# Editing a minibinder against a bacterial DUF6306 protein

A methionine on a helix of the target, a bacterial DUF6306 domain-containing protein, lay where all three helices of a 65-residue minibinder converged. Hydrophobic, polar and charged side chains made up the surrounding site.

Target sequence: MNRNTAGGVIEFLNRMLEAERAGVKVLSDLIPKIANARTRELARKFLRDEGMNCQILKAMIENAGHEASKETGDFVQKVEALPNVDEKIALLIKGQEWVAKEIRKNRNAAANVSEGMFLEAIKIQHEENVDALKELVGESASGGK

Starting binder: MSYFERVEKRFESFLEKYEKNGSSDDDEDYETAKKLLKLFKKLEKAMKKIENDDEVYEYFDNILK

Predicted structure:
Amino acid sequence: MNRNTAGGVIEFLNRMLEAERAGVKVLSDLIPKIANARTRELARKFLRDEGMNCQILKAMIENAGHEASKETGDFVQKVEALPNVDEKIALLIKGQEWVAKEIRKNRNAAANVSEGMFLEAIKIQHEENVDALKELVGESASGGK
Amino acid sequence: MSYFERVEKRFESFLEKYEKNGSSDDDEDYETAKKLLKLFKKLEKAMKKIENDDEVYEYFDNILK
Repeated sequence: MNRNTAGGVIEFLNRMLEAERAGVKVLSDLIPKIANARTRELARKFLRDEGMNCQILKAMIENAGHEASKETGDFVQKVEALPNVDEKIALLIKGQEWVAKEIRKNRNAAANVSEGMFLEAIKIQHEENVDALKELVGESASGGK
Repeated sequence: MSYFERVEKRFESFLEKYEKNGSSDDDEDYETAKKLLKLFKKLEKAMKKIENDDEVYEYFDNILK
């Protein structure tokens, strides 16, 4: 791969920032509508974690001398278009999975050790989030069997 | 261990290793890790004080502008 892709690393970090920002907005709107207490508490954890991730990603981009994106992306609108909470949660799971996949695909993107350590932490976090949400959804769906 | 604790622990371990090596390397990686760890701790402290979800969103919305 051509190594003059420093803009590529910043573009990737900004894509991750926009995804986490969308997550914050989606979670903030969704949490009051979640009836299941365990799911709601998990969503509260995600909200705080993803908000922190936004700030750290912004700091990483600015420390590299670049302007951090102020955009949120289209995930919010995709979630808003769904008619009920269960469908919104299912799409949230896919969003968490997408972030983990993007980091796996871009594992060579990190320009320094700090970026690499943090991106790995985000990946693991999102993998754990997917597992936790799927477990809760699966318990609800299969409770009659 | 919480997500925040795991991140802080990894950064603290990195900084400790850097300090032990007495590196003549430039301080940029070291200073960057110090700045990020300080930010982690500040955010964690702020989140512990915020009890409701609307305040969490407003906090991040205000600082993400």

The structures were computed, and every judgment of binding rests on a prediction for the interface, with nothing measured. Each variant was built on and compared with the best design so far, called the reference. Edits always refer to the binder.

## 1. I50M

Binder I50, in a loop, hydrogen-bonded through its backbone to target R48. With I50M the ranking was unchanged, and the edit was not kept. The methionine found no steady contact, suggesting that the backbone bond contributed little.

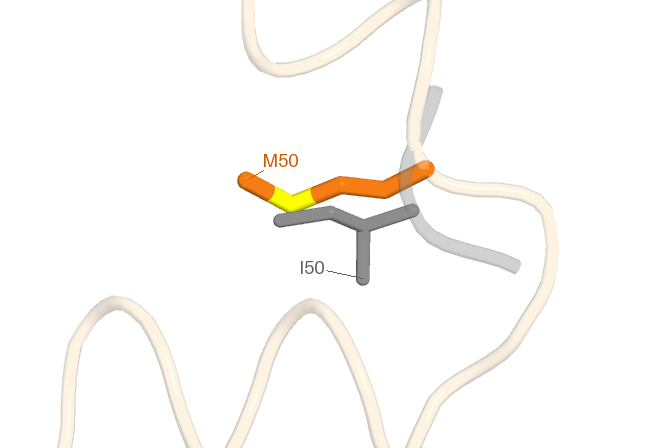
I50M, with no target residue near enough to draw; close-ups show old side chains in gray, new ones in orange and target residues in blue. Throughout, dashed lines are the polar contacts of just the one model drawn; some don't hold up in repeat predictions, and the text doesn't count them.

## 2. I63S

I63S placed a small polar residue in helix 3, where isoleucine had packed against target Q55. The variant ranked level with the reference and was set aside. Serine only grazed target R21, so the isoleucine's packing was apparently dispensable.

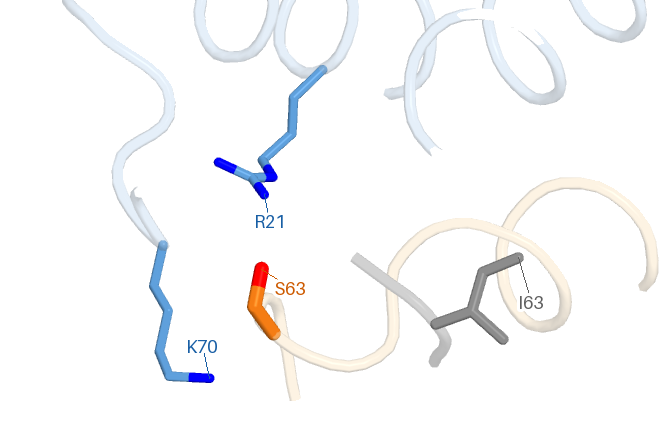
I63S near target R21 and K70, with the old binder laid onto the new pose.

## 3. K35Q

K35Q removed a charge from a helix 2 residue that only brushed target N63. The ranking did not move, and lysine stayed. Glutamine was just as peripheral, which probably explains the result, although binder F60 lost its contact with target Q55.

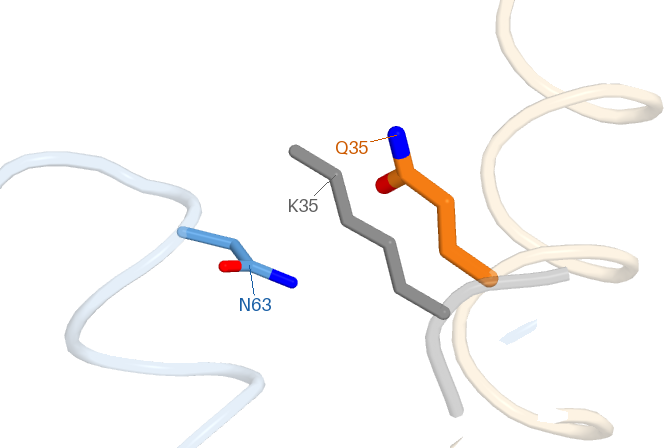
K35Q beside target N63.

## 4. F4H

In helix 1, F4H replaced a phenylalanine lying against target D49 and M52. This variant ranked higher and became the reference. Histidine kept the M52 contact and hydrogen-bonded to D49, while binder R6 gained packing on target I124. A polar ring plausibly suits a position between a methionine and a carboxylate, since it can pack on one and donate a hydrogen bond to the other.

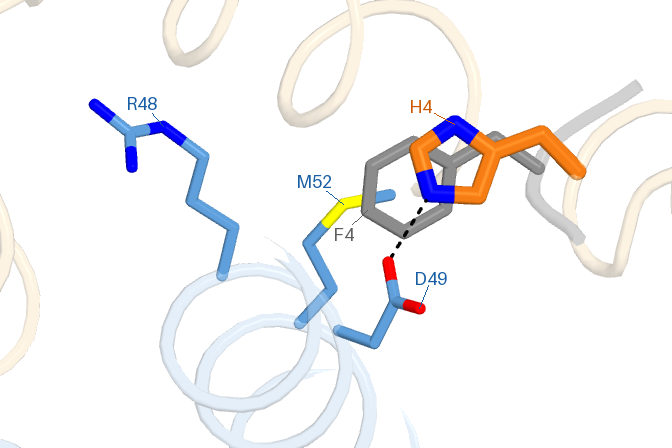
F4H with target R48, D49 and M52.

## 5. I63V

I63V shortened the isoleucine resting on target Q55 by one carbon. It ranked higher, and valine was carried forward. V63 packed on target C54, Q55 and K58, and its backbone hydrogen-bonded to R21. Next to it, binder L64 gained packing on target V24 and a backbone bond to K25, and binder L43 met target I56. Valine may have been small enough to let the helix end settle while offering a nonpolar surface that serine lacked.

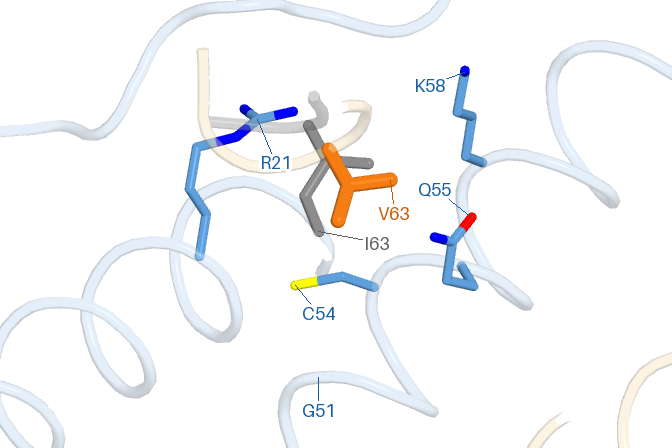
I63V among target R21, G51, C54, Q55 and K58.

## 6. T32L+D53V

T32L+D53V replaced two polar residues. Binder T32 had hydrogen-bonded to target N63, and binder D53 had packed on target R44 and L47 and formed salt bridges with R44 and R48. The pair ranked about the same as the reference and was dropped.

L32 packed on target N63 and S114, and V53 on S28, I31 and L47. Binder D29 gained a hydrogen bond to target S114, while binder I50 lost its bond to R48. New packing may have offset the lost polar contacts.

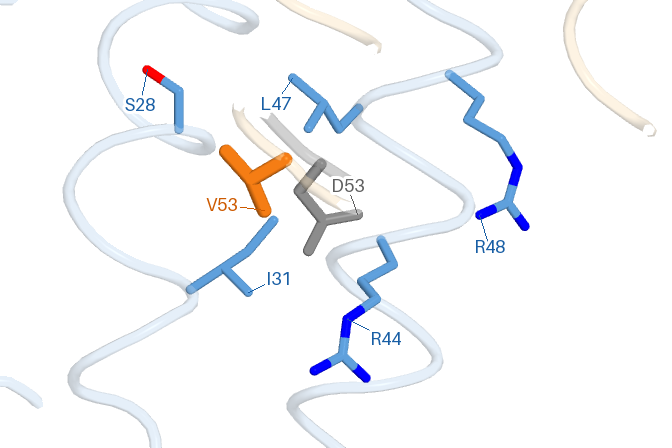
D53V with target S28, I31, R44, L47 and R48.

## 7. V7L

V7L enlarged a helix 1 residue that made only glancing contact with target A121. The variant ranked lower and was rejected. Leucine packed on target F118 and A121, but the hydrogen bond from binder H4 to target D49 disappeared. The extra bulk may have nudged helix 1 out of place.

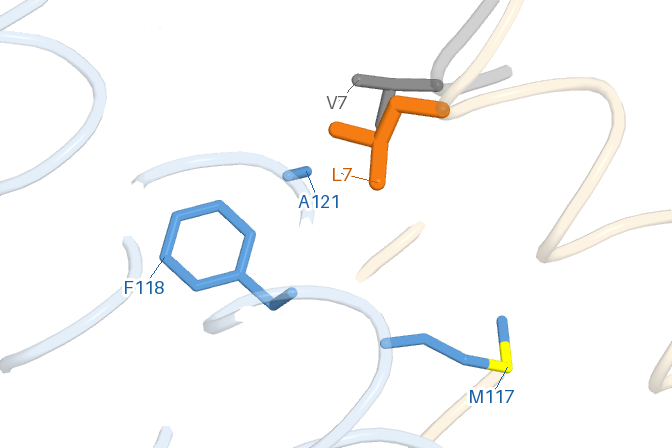
V7L facing target M117, F118 and A121.

## 8. D53V

On its own, D53V removed the aspartate paired with target R44 and R48. It ranked neither higher nor lower, and aspartate was retained. Valine again lay against target S28, I31 and L47, apparently an even trade for the salt bridges. The hydrogen bonds of binder H4 and I50 were also lost, so losing the H4 bond need not, by itself, lower a design's rank.

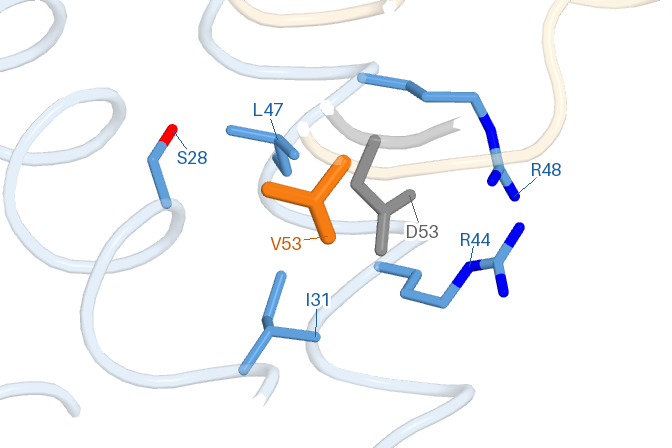
The single edit D53V beside target S28, I31, R44, L47 and R48.

## 9. F11L+A33G

F11L+A33G reduced two side chains: binder F11 had packed on target M117 and F118, and binder A33 had skimmed S114. The reference stayed, as the variant ranked lower.

L11 contacted target S114 and F118 but not M117, and the G33 backbone bonded to S114. Binder L36 gained target F118, and binder I50 lost its bond to R48. Removing an aromatic ring from the methionine could have been costly, but glycine also tends to destabilize helices, and the effects were not separated.

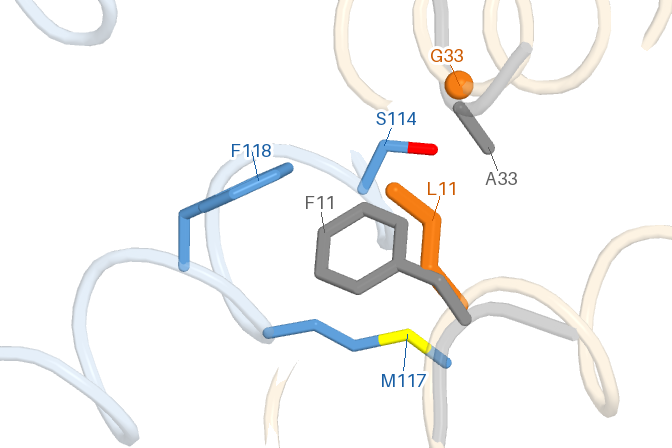
F11L+A33G near target S114, M117 and F118.

## 10. D53V+L64I

D53V+L64I combined removal of the salt-bridging aspartate with an edit to binder L64, which had packed on target R21 and V24 and made a backbone bond to K25. No clear difference in rank emerged, and neither edit was kept. V53 packed as before, while I64 retained only target V24. Binder H4 lost target D49 and M52, and binder I50 lost its bond to R48. The contacts do not explain why these losses were tolerated.

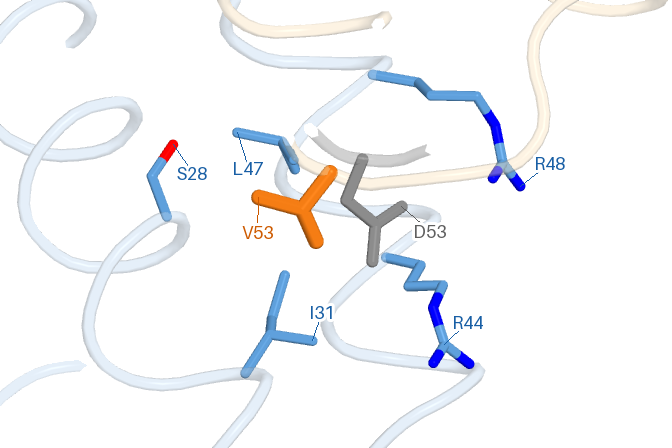
D53V from the paired variant, with target S28, I31, R44, L47 and R48.

## 11. F40Y

F40Y added a hydroxyl to the helix 2 ring that lay on target M52, I56 and F118. The variant tied with the reference and went no further. Tyrosine kept the same partners without a hydrogen bond to the target, suggesting that the ring did the work. Elsewhere, binder D29 gained a bond to target S114 and binder H4 lost its bond to D49.

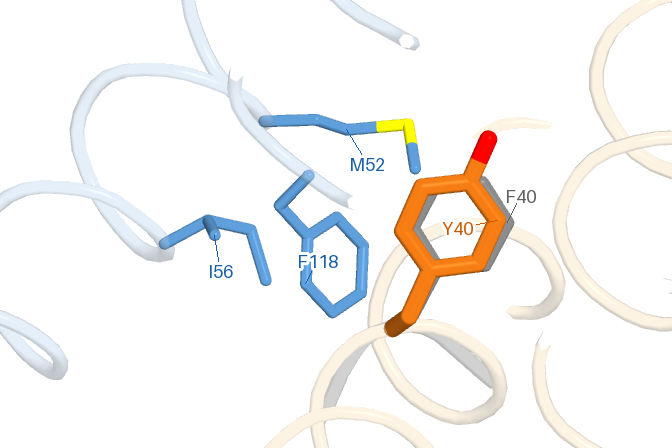
F40Y against target M52, I56 and F118.

## 12. Y3Q+L64M

Y3Q+L64M altered both ends of the binder. Y3 had packed on target A121 and Q125, and L64 had contacted target R21, V24 and K25. This combination ranked lower and was discarded.

Q3 hydrogen-bonded to target K45, E128 and N129 and still touched Q125, but left A121. M64 kept only target R21. The bonds from binder H4 to target D49 and binder N62 to target Q55 were lost, as was packing of binder D53 on target L47. Polar bonds that compete with water may have been a poor substitute for ring packing, although either edit could have been responsible.

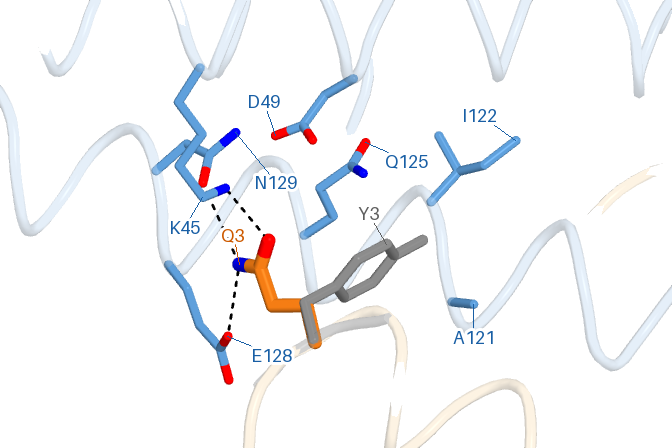
Y3Q with target K45, D49, A121, I122, Q125, E128 and N129.

## 13. F11Y+L43M

F11Y+L43M edited binder F11, which rested on target M117 and F118, and binder L43, which lay against target M52, Q55 and I56. Ranking higher, this variant became the reference.

Y11 kept both partners, added packing on target S114 and hydrogen-bonded to its backbone. Binder D29 also bonded to S114, and M43 retained the leucine's contacts. Tyrosine plausibly anchored the ring with a polar bond, but the flexible methionine may also have fitted better, and neither was tested alone.

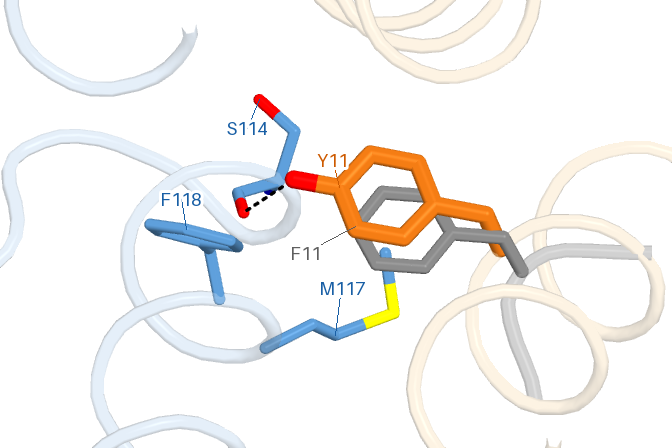
F11Y with target S114, M117 and F118.

## 14. I50L+F60E

I50L+F60E changed the loop residue whose backbone bonded to target R48, along with the helix 3 ring covering target G51, M52 and Q55. The variant ranked far lower and was not adopted.

L50 packed on target L47 and R48. E60 left the ring's site for target V24 and S28 and a salt bridge with K25. Binder V56 and Y59 found new partners, while binder R6, M43 and E51 each lost contacts, consistent with a shifted pose. Glycine leaves room on a helix for a flat ring, and a carboxylate would be a poor replacement there. F60E is thus the likelier cause, though it was not isolated.

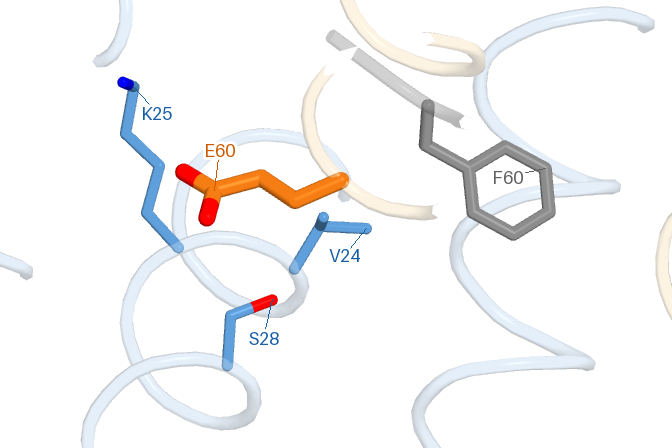
F60E near target V24, K25 and S28, with the old binder laid onto the new pose.

## 15. F14Y+T32L

F14Y+T32L modified binder F14, which packed on target V113 and M117, and binder T32, by then only lightly touching target N63 and S114. The pair ranked higher, and both edits entered the reference.

Y14 kept the phenylalanine's partners, and L32 packed on target N63 and S114. Binder R10 gained target M117, and the backbones of binder D29 and A33 bonded to S114. The binder seems to have closed more snugly around this serine. T32L had brought no gain alongside D53V in variant 6, so the benefit may depend on F14Y or on the edits adopted in between.

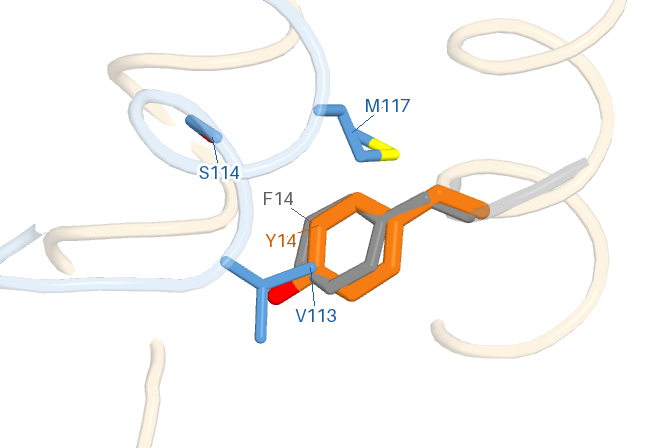
F14Y with target V113, S114 and M117.

## 16. Y3F

Y3F removed the hydroxyl from a tyrosine that packed on target D49, A121, I122 and Q125 and hydrogen-bonded to target N53. The ranking held steady, and tyrosine remained. Phenylalanine lost the bond but kept the packing, and both it and binder F40 gained target F118. Together with the variant containing Y3Q, this suggests that the ring mattered more than its hydroxyl.

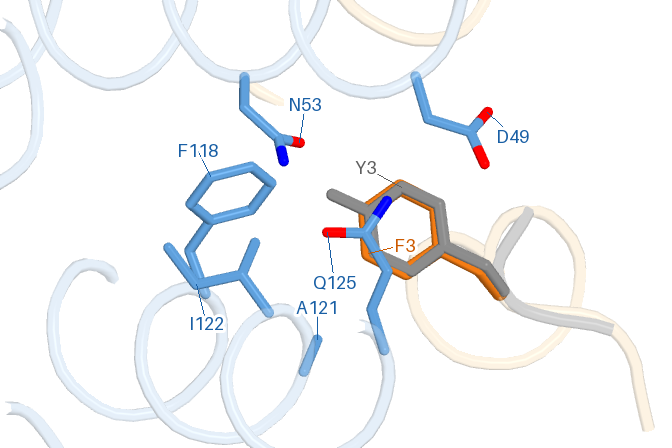
Y3F among target D49, N53, F118, A121, I122 and Q125.

## 17. R10W

R10W put a large ring in place of the arginine lying on target M117. It ranked on a par with the reference and was not kept. Tryptophan spread across target M117, E120, A121 and I124, and binder R6 reached A121. The broader contact does not explain the unchanged rank.

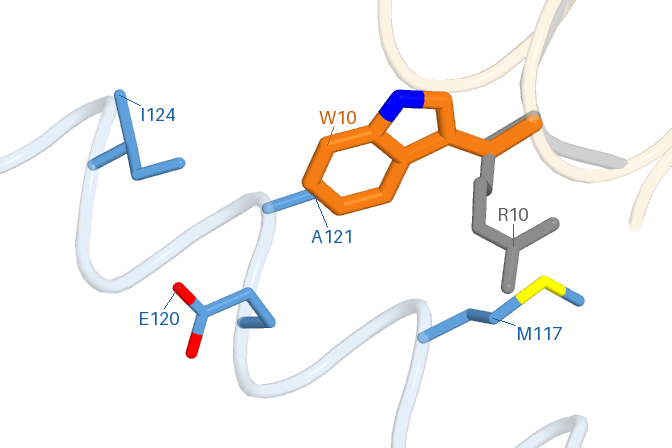
R10W across target M117, E120, A121 and I124.

## 18. R10E

R10E reversed the charge of the same residue on target M117. Again the rank was essentially unchanged, so arginine stayed. Glutamate scarcely reached M117. With arginine, tryptophan and glutamate ranking alike, this position probably contributed little to predicted binding.

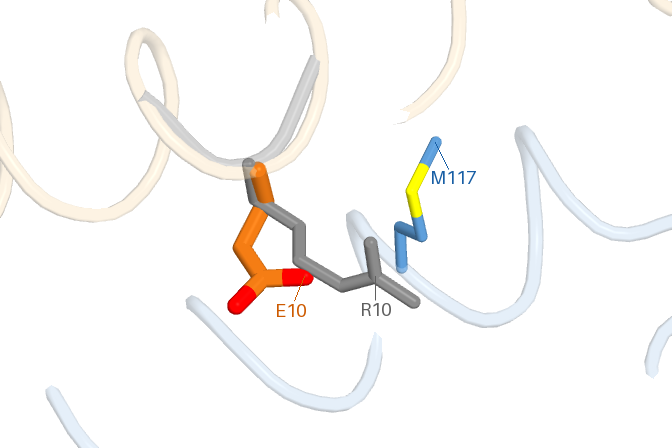
R10E beside target M117.

## 19. D29T

D29T replaced a helix 2 aspartate that packed on target N112 and hydrogen-bonded to S114 and to the backbones of V113 and S114. The variant ranked about the same, leaving the reference in place. Threonine kept only the N112 packing, and binder Y11 no longer packed on target S114. The lost bonds may have been worth little more than bonds to water.

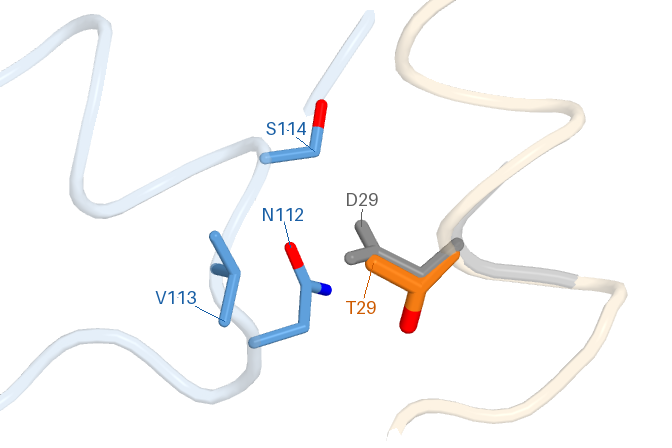
D29T near target N112, V113 and S114.

## The final design and what the target favors

The best design was variant 15, carrying F4H+F11Y+F14Y+T32L+L43M+I63V. It ranked far higher than the starting binder, and its interface was predicted with confidence.

Final binder: MSYHERVEKRYESYLEKYEKNGSSDDDEDYELAKKLLKLFKKMEKAMKKIENDDEVYEYFDNVLK

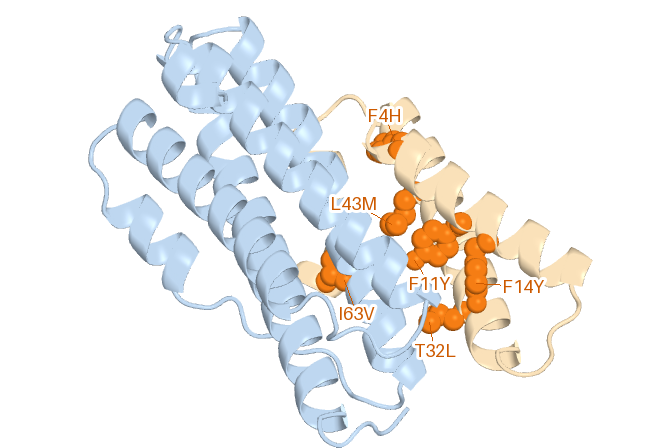
The final complex, with the target in pale blue, the binder in pale orange and side chains that differ from the start as orange spheres.

The predictions favor a nonpolar core over target G51, M52, Q55 and I56, supplied by binder L36, L39, F40, M43, M47 and F60. Phenylalanine and tyrosine served equally at binder position 40. Along helix 1, they favor aromatic rings at position 3, against target A121 and Q125, and at positions 11 and 14, against target V113, S114 and M117. The tyrosines at 11 and 14 and the leucine at 32 each arrived in paired edits, so their individual value is uncertain.

The clearest single-edit preferences were histidine at binder position 4, between target D49 and M52, and a compact valine at 63, beside target C54, Q55 and K58. Binder positions 10, 29, 35, 50 and 53 tolerated substitution, even when hydrogen bonds or salt bridges were lost.

The predictions argue against leucine's extra bulk at binder position 7. They also argue, on evidence from paired edits only, against giving up the rings at positions 3 and 11, and most strongly against replacing the ring at 60 with an acidic side chain.